Designing a nanobody against Rubinisphaera beta-galactosidase

The target is a beta-galactosidase from Rubinisphaera, possibly a single domain of the enzyme. The site combines strands and loops, with aromatic, aliphatic and charged side chains.

Target sequence: MTDSNVHRIRLAGPWEFSGVFEPVFPLHICEEWRRIKLPATWQECSEGESGCAFFRRSFNKPTNLTNETIRLVIPATRCTGEVRLNEEVLGAVTGDEPQQFLIAELQPRNLLTIRLYGRMEDQPAGLSTPVVLELVDHE

Starting nanobody: EVQLQASGGGLVQAGGSLRLSCAASRSLDDFYVMGWYRQAPGKQRELVASILIFDITFYPDSVKGRFAISRDNAENTVYLQMNSLKPEDTAVYYCNTQDFDFRLFWGQGTQVTVSS

Modelled complex:
């Protein structure tokens, strides 16, 4: 008897990043998007400071989809935040554990955005392990 | 585009209170930061309060404990409650917002005058 098959697609490589961190945070309100490679630690993104980090990445809908359940998996960030796909809020980032976000439907080209607030007293990790798209065959 | 309409300024005696309003033409969820700045004659514009996503707020020491920023998403409005006003608070007050593509939008100023 075959079980469900989970295909994992690592959303690696270049993401776009912007952040505002202490001592400029929250006074600095002009930033530009720059490239960053994920996974990356909070230390790497923020140089060890509290603040806001914004990540976004485009990706194409995977080929050969049939009837899979589609979910986004992010690491335990130890941040608070929000995940969006194509301007739709998928859910809040609670940070304590890895999280999964159900995706009802992918478009041919998708924009994924992850917005995090990290406080150094919470020892934020950021996106320190891969962000993954999981395709789960349930039937 | 975004329009911001600031109001609520006026003349008040020292020790008094005023509430400023900044009405936005679109959902406040479109902005990562909303703030109030002030500029007195001959001085540089300075931040007096900001509210970010997740309701994170900031106040410089000069107003901390006297000013409070808040928002009402249903009315697309940001407020600045100013208490225990001092003559040093006299300035033109401006609201601004910044979206997630870091574009800045400024409202017109509203004059606050605190008499001694």
């Amino acid at each position: 008897m075959t079980d469900s098959n989970v295909h994992r697609i690592r959303l690696a490589g270049p993401w776009e990043f912007s952040g505002v961190f202490e001592p400029v945070f929250p006074l600095h309100i002009c930033e530009e998007w720059r490239r960053i490679k994920l996974p990356a630690t909070w230390q790497e993104c923020s140089e060890g400071e509290s603040g806001c980090a914004f990540f976004r990445r485009s990706f194409n809908k995977p080929t050969n989809l049939t009837n899979e359940t589609i979910r986004l998996v992010i690491p335990a960030t130890r941040c608070t935040g929000e995940v969006r796909l194509n301007e739709e809020v998928l859910g809040a980032v609670t940070g304590d554990e890895p999280q999964q976000f159900l995706i009802a439907e992918l478009q041919p080209r998708n924009l994924l955005t992850i917005r995090l607030y990290g406080r150094m007293e919470d020892q934020p990790a950021g996106l320190s392990t891969p962000v993954v798209l999981e395709l789960v065959d349930h039937e | 585009e975004v329009q911001l309409q600031a109001s609520g300024g006026g003349l008040v005696q020292a020790g008094g209170s005023l509430r400023l309003s900044c009405a936005a033409s679109r959902s406040l969820d479109d902005f990562y930061v909303m703030g109030w700045y002030r500029q007195a004659p001959g001085k540089q514009r300075e931040l007096v309060a900001s509210i970010l996503i997740f309701d994170i707020t900031f106040y410089p020491d000069s107003v901390k404990g006297r000013f409070a920023i808040s928002r009402d998403n249903a009315e697309n409005t940001v407020y600045l409650q100013m208490n225990s006003l001092k003559p040093e608070d006299t300035a033109v007050y401006y609201c601004n917002t910044q979206d997630f593509d870091f574009r800045l939008f400024w409202g017109q100023g509203t004059q606050v005058t605190v008499s001694s």

Residues are numbered sequentially along each chain, without an antibody scheme. The target's strands supply residues such as Phe54, Arg56, Arg84, Arg115 and Tyr117, while its loops supply Phe25, Leu27, Ile29, Cys30 and Trp33. Nothing here is measured in a laboratory: structures and binding effects alike are computed. Each round is compared with the baseline, the best design so far, which is initially the starting nanobody.

Problem 1. What happens with Y32D, in the binder's CDR1?

Solution. This replacement is predicted to weaken binding greatly. Tyr32 rests against target Ile29 and Phe54, whereas the aspartate variant cannot be placed reliably. A short, charged group is probably a poor substitute for a ring beside these nonpolar partners. Tyr32 stays.

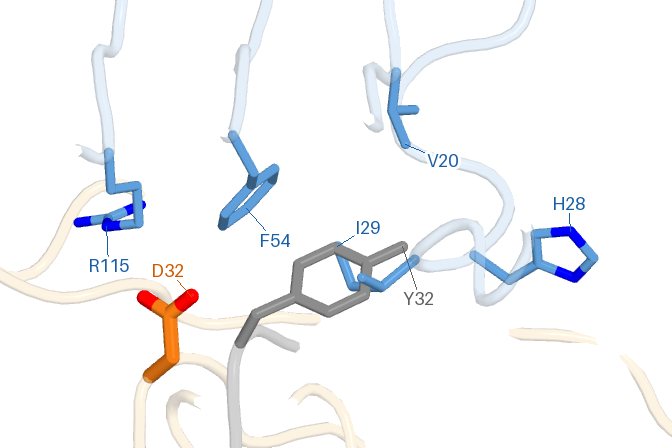
Y32D, with the old side chain in gray, the new one in orange, and target Val20, Ile29 and Phe54 in blue. Throughout, dashed lines are the polar contacts of just the one model drawn; the text follows the consensus of the predictions, so the two can differ.

Problem 2. How does D101Y, in CDR3, fare?

Solution. It is predicted to weaken binding. Asp101 forms a salt bridge with target Arg56, which neutral tyrosine cannot reproduce. That loss is the likely cause, although the variant gives no dependable structure to inspect. The baseline stands.

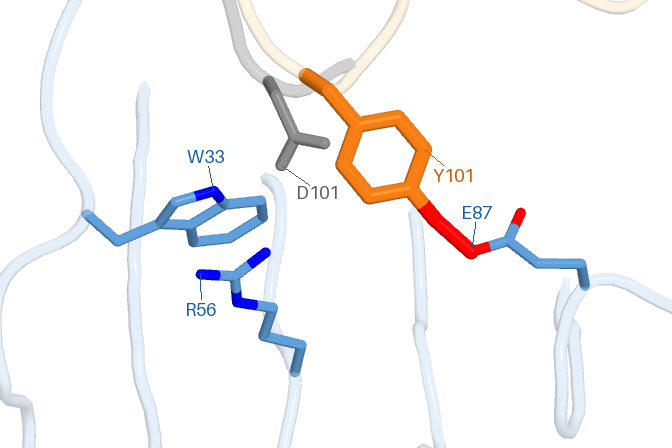
D101Y, shown with target Trp33, Arg56 and Glu87.

Problem 3. What does F58R do in CDR2?

Solution. Predicted binding is about the same. Phe58 lies against target Pro26 and Leu27; arginine keeps Pro26, gives up Leu27 and forms a salt bridge with target Glu22. Other contacts appear too, including binder Ile53 against target Arg115. The cost of stripping water from the charges may offset these gains. The replacement is not adopted.

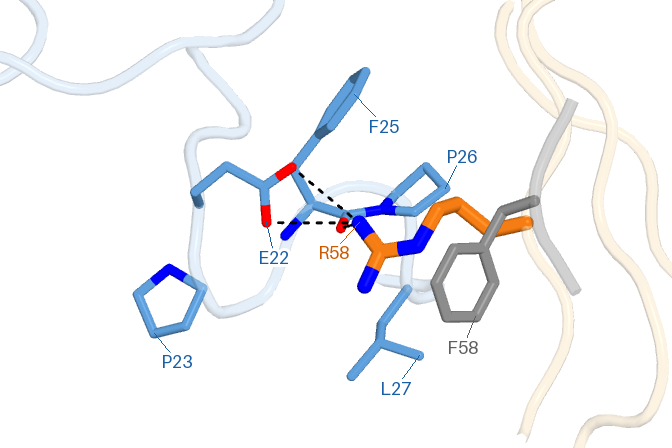
F58R, shown with target Glu22, Pro26 and Leu27.

Problem 4. What follows from Q98R, in CDR3?

Solution. Arginine is predicted to strengthen binding. Both side chains touch target Ile29, though only glutamine hydrogen-bonds to its backbone. Meanwhile, binder Tyr32 gains packing against target Cys30 and a hydrogen bond to its backbone, and binder Phe100 gains a backbone hydrogen bond to target Trp33. The benefit may therefore lie in how the surrounding loops settle. Q98R enters the baseline.

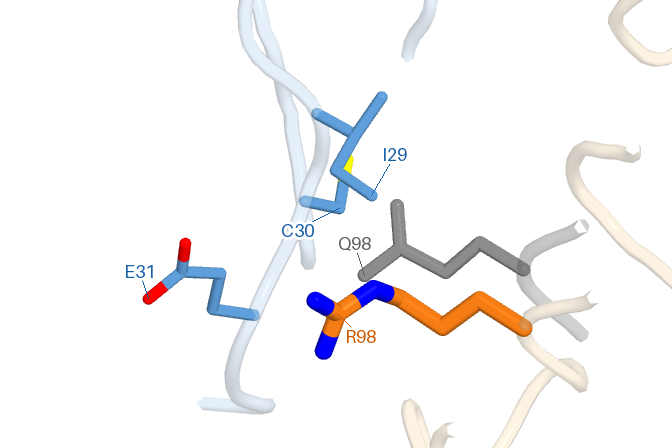
Q98R, shown with target Ile29, Cys30 and Glu31.

Problem 5. What about D29K/D101Y, changing CDR1 and CDR3 together?

Solution. The pair is predicted to weaken binding greatly, and no reliable complex emerges. Binder Asp29 only grazes target Arg84 and Arg115, but lysine would bring a positive charge near both. Tyrosine again removes the salt bridge to target Arg56. Both could hurt, and this round cannot apportion the damage. Neither is kept.

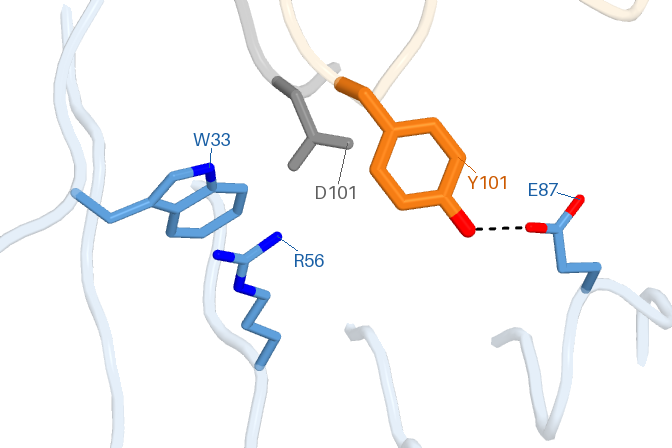
The D101Y part of the pair, with target Trp33, Arg56 and Glu87.

Problem 6. How does the design respond to F100L, in CDR3?

Solution. Binding is predicted to weaken sharply. Phe100 contacts target Phe54 and Arg115 and makes the backbone hydrogen bond to target Trp33; leucine retains only Arg115. Neighbouring contacts shift, with binder Arg98 gaining a salt bridge to target Glu31 and the binder's own Phe54 leaving target Arg115. A flat ring seems to fit here better than a branched chain. Phe100 remains.

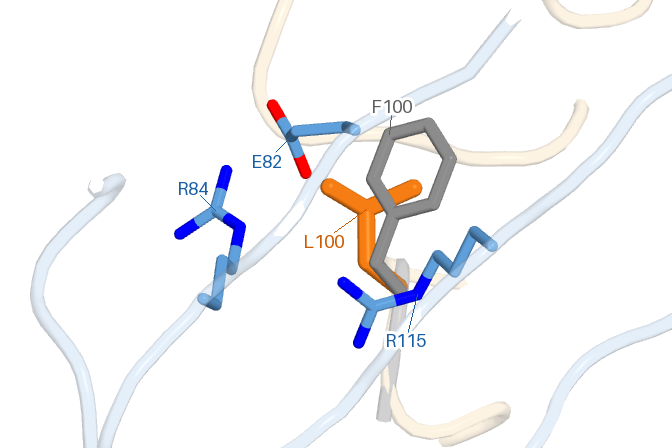
F100L, with the old binder laid onto the new pose, beside target Glu82, Arg84 and Arg115.

Problem 7. What is the effect of V33L, in CDR1?

Solution. Leucine is predicted to strengthen binding. Valine scarcely reaches target Ile29, while the longer leucine meets both Ile29 and Phe25, plausibly filling spare room. Binder Leu52 also gains target Val20, although binder Tyr32, Ile56 and Phe58 lose contact with target Ile29, Phe25 and Leu27, respectively. V33L joins Q98R in the baseline.

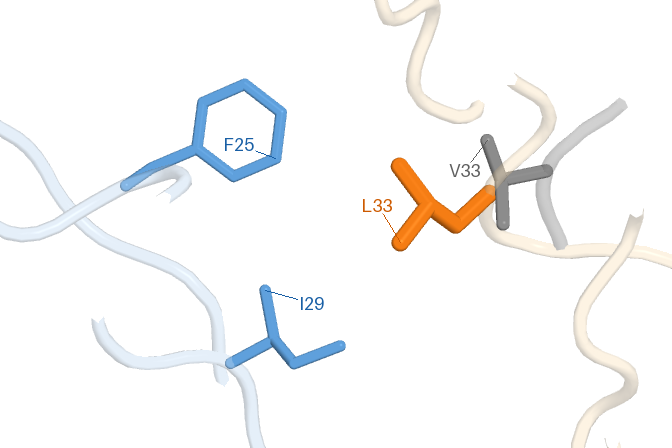
V33L, shown with target Phe25 and Ile29.

Problem 8. What does D101S do in CDR3?

Solution. It is predicted to weaken binding greatly, leaving the bound arrangement uncertain. Serine is small and polar but cannot form the salt bridge to target Arg56. Since small and large neutral residues both fare worse, the charge is probably what matters. Asp101 stays.

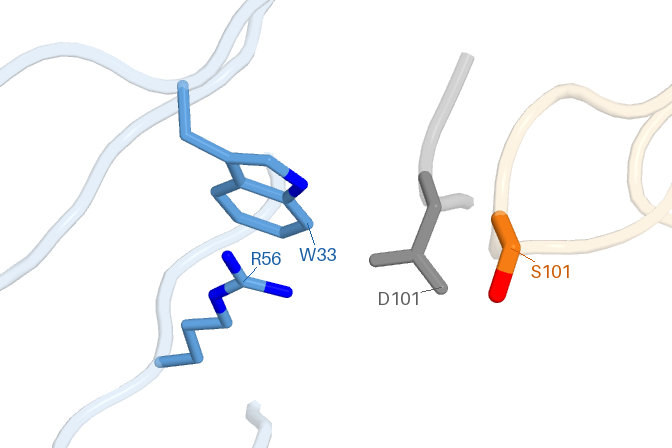
D101S, shown with target Trp33 and Arg56.

Problem 9. With Leu33 now in the binder, what comes of R98Q?

Solution. The reversal is predicted to weaken binding. Glutamine recovers its hydrogen bond to the backbone of target Ile29, but among other shifts, binder Tyr32 loses its bond to target Cys30. That bond comes and goes with Arg98, which supports an indirect role for the arginine. Arg98 is retained.

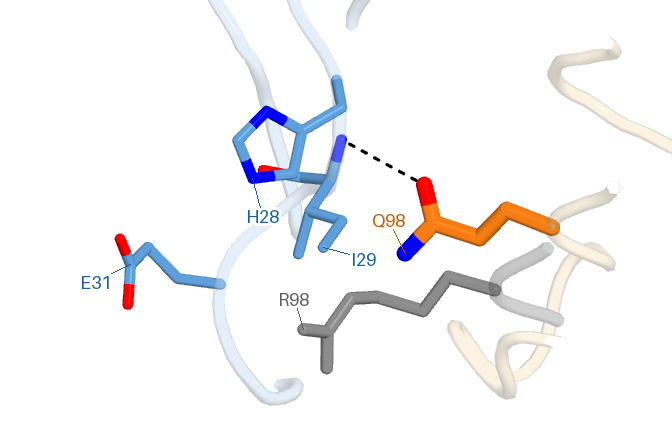
R98Q, shown with target His28, Ile29 and Glu31.

Problem 10. How does F54Y, in the binder's CDR2, turn out?

Solution. The added hydroxyl is predicted to weaken binding severely. Binder Phe54 nestles among target Cys52, Gly81, Arg115 and Tyr117. The variant has no trustworthy pose, so crowding or burial of an unpaired polar group can only be suggested. Phenylalanine stays.

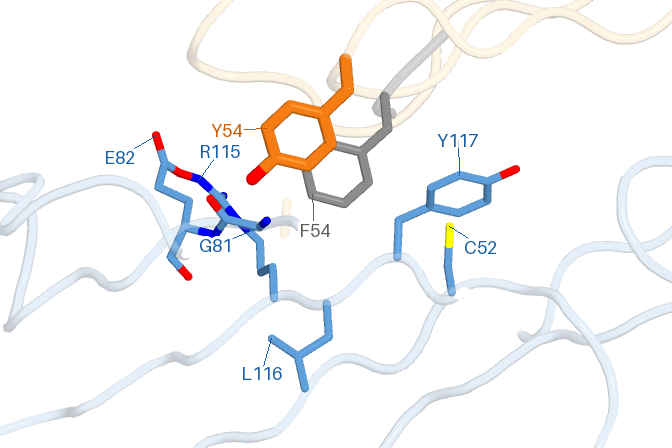
Binder F54Y, shown with target Cys52, Gly81, Arg115 and Tyr117.

Problem 11. What does F100L do on the present baseline?

Solution. Once more it is predicted to weaken binding greatly. Phe100 has the same partners as before, target Trp33, Phe54 and Arg115, and this time the leucine variant cannot be positioned with confidence. The apparent preference for a ring survives the change at binder position 33, and leucine is dropped.

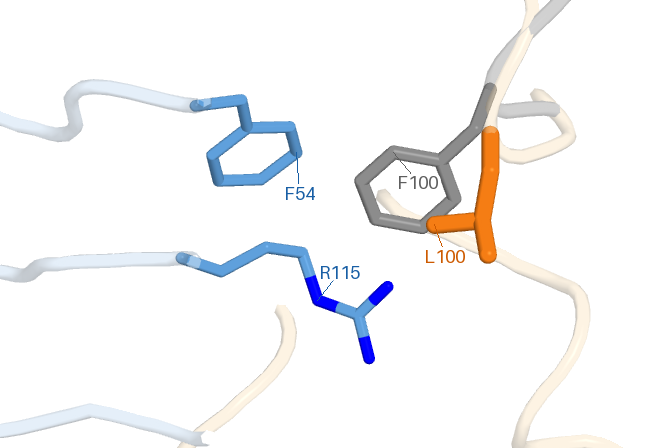
F100L, shown with target Phe54 and Arg115.

Problem 12. What results from I56T, in CDR2?

Solution. Binding is predicted to weaken by a wide margin. Ile56 leans on target Tyr117, and the smaller, more polar threonine presumably covers that ring less well, though its contacts cannot be established. The baseline keeps Ile56.

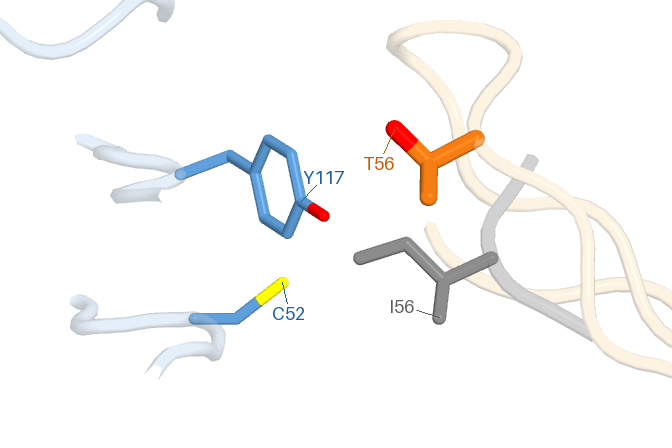
I56T, shown with target Cys52 and Tyr117.

Problem 13. What should we expect of F102Y, in CDR3?

Solution. Tyrosine is predicted to weaken binding greatly. Phe102 sits against target Ser18 and the stretch from Cys30 to Trp33. Such close surroundings may leave no room for a hydroxyl, but there is no credible model of the variant to confirm it. Phe102 is kept.

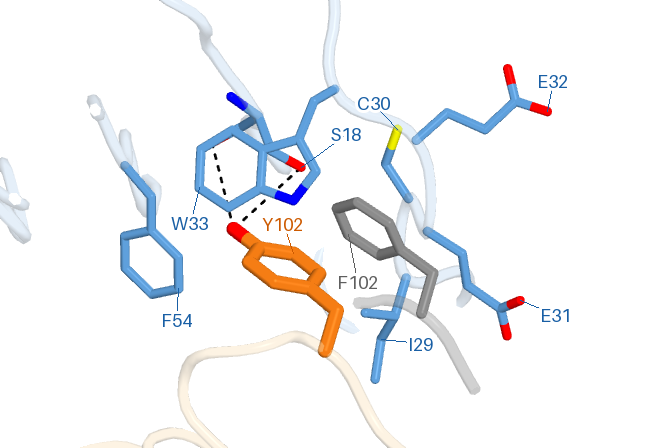
F102Y, shown with target Ser18, Cys30, Glu31, Glu32 and Trp33.

Problem 14. How does F58A/F100W, spanning CDR2 and CDR3, compare?

Solution. Together these replacements are predicted to strengthen binding. Phe58 touches target Phe25 and Pro26, whereas alanine touches Pro26 and Leu27. Trp100 preserves the backbone hydrogen bond to target Trp33 and the packing against target Phe54 and Arg115. The contacts offer no clear explanation, and neither replacement can be credited alone. Both are carried forward.

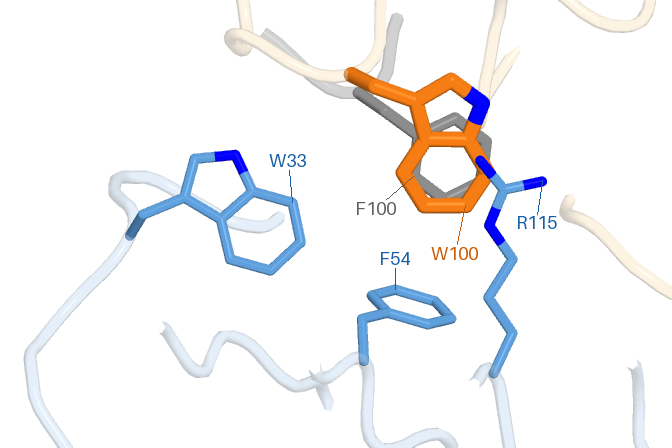
The F100W part of the pair, with target Trp33, Phe54 and Arg115.

Problem 15. What happens with W100Y, in CDR3?

Solution. This replacement is predicted to strengthen binding. Tyrosine keeps the same contacts with target Trp33, Phe54 and Arg115. Elsewhere, binder Asp29 gains a salt bridge to target Arg84, and binder Tyr32 and Ser50 reach target Val20 and Leu27, respectively, while binder Leu33 loses target Ile29. The smaller ring may let the nanobody seat differently. Tyr100 enters the baseline.

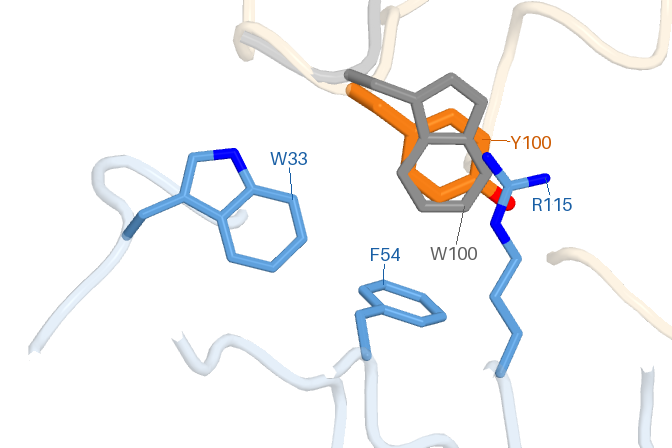
W100Y, shown with target Trp33, Phe54 and Arg115.

The best design overall carries V33L/F58A/Q98R/F100Y. Together these replacements are predicted to strengthen binding greatly over the start, and the interface is modelled with confidence.

Final sequence: EVQLQASGGGLVQAGGSLRLSCAASRSLDDFYLMGWYRQAPGKQRELVASILIFDITAYPDSVKGRFAISRDNAENTVYLQMNSLKPEDTAVYYCNTRDYDFRLFWGQGTQVTVSS

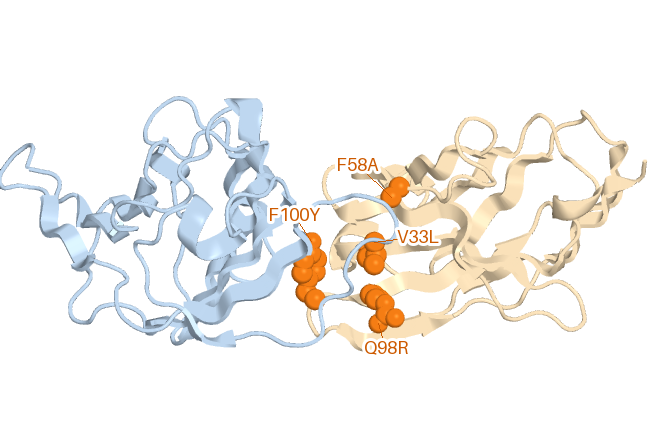
The final complex, with the target in pale blue, the binder in pale orange and the side chains that differ from the start as orange spheres.

What, then, does this target want from a binder? The predictions favor an aromatic core: Tyr32 against target Val20, Cys30 and Phe54; binder Phe54 beside target Cys52 and Tyr117; and Phe102 along the target loop leading to Trp33. Binder position 100 also calls for a ring against target Phe54 and Arg115, with tyrosine preferred to tryptophan.

Around that core, they favor Asp101 facing target Arg56, arginine at binder position 98, and the aliphatic Leu33 and Ile56. Binder Asp29 pairs with target Arg84, though its contribution is never isolated, and binder position 58 appears tolerant. On the binder, the predictions argue against neutral residues at 101, leucine at 100, aspartate at 32, threonine at 56 and an added hydroxyl at 54 or 102.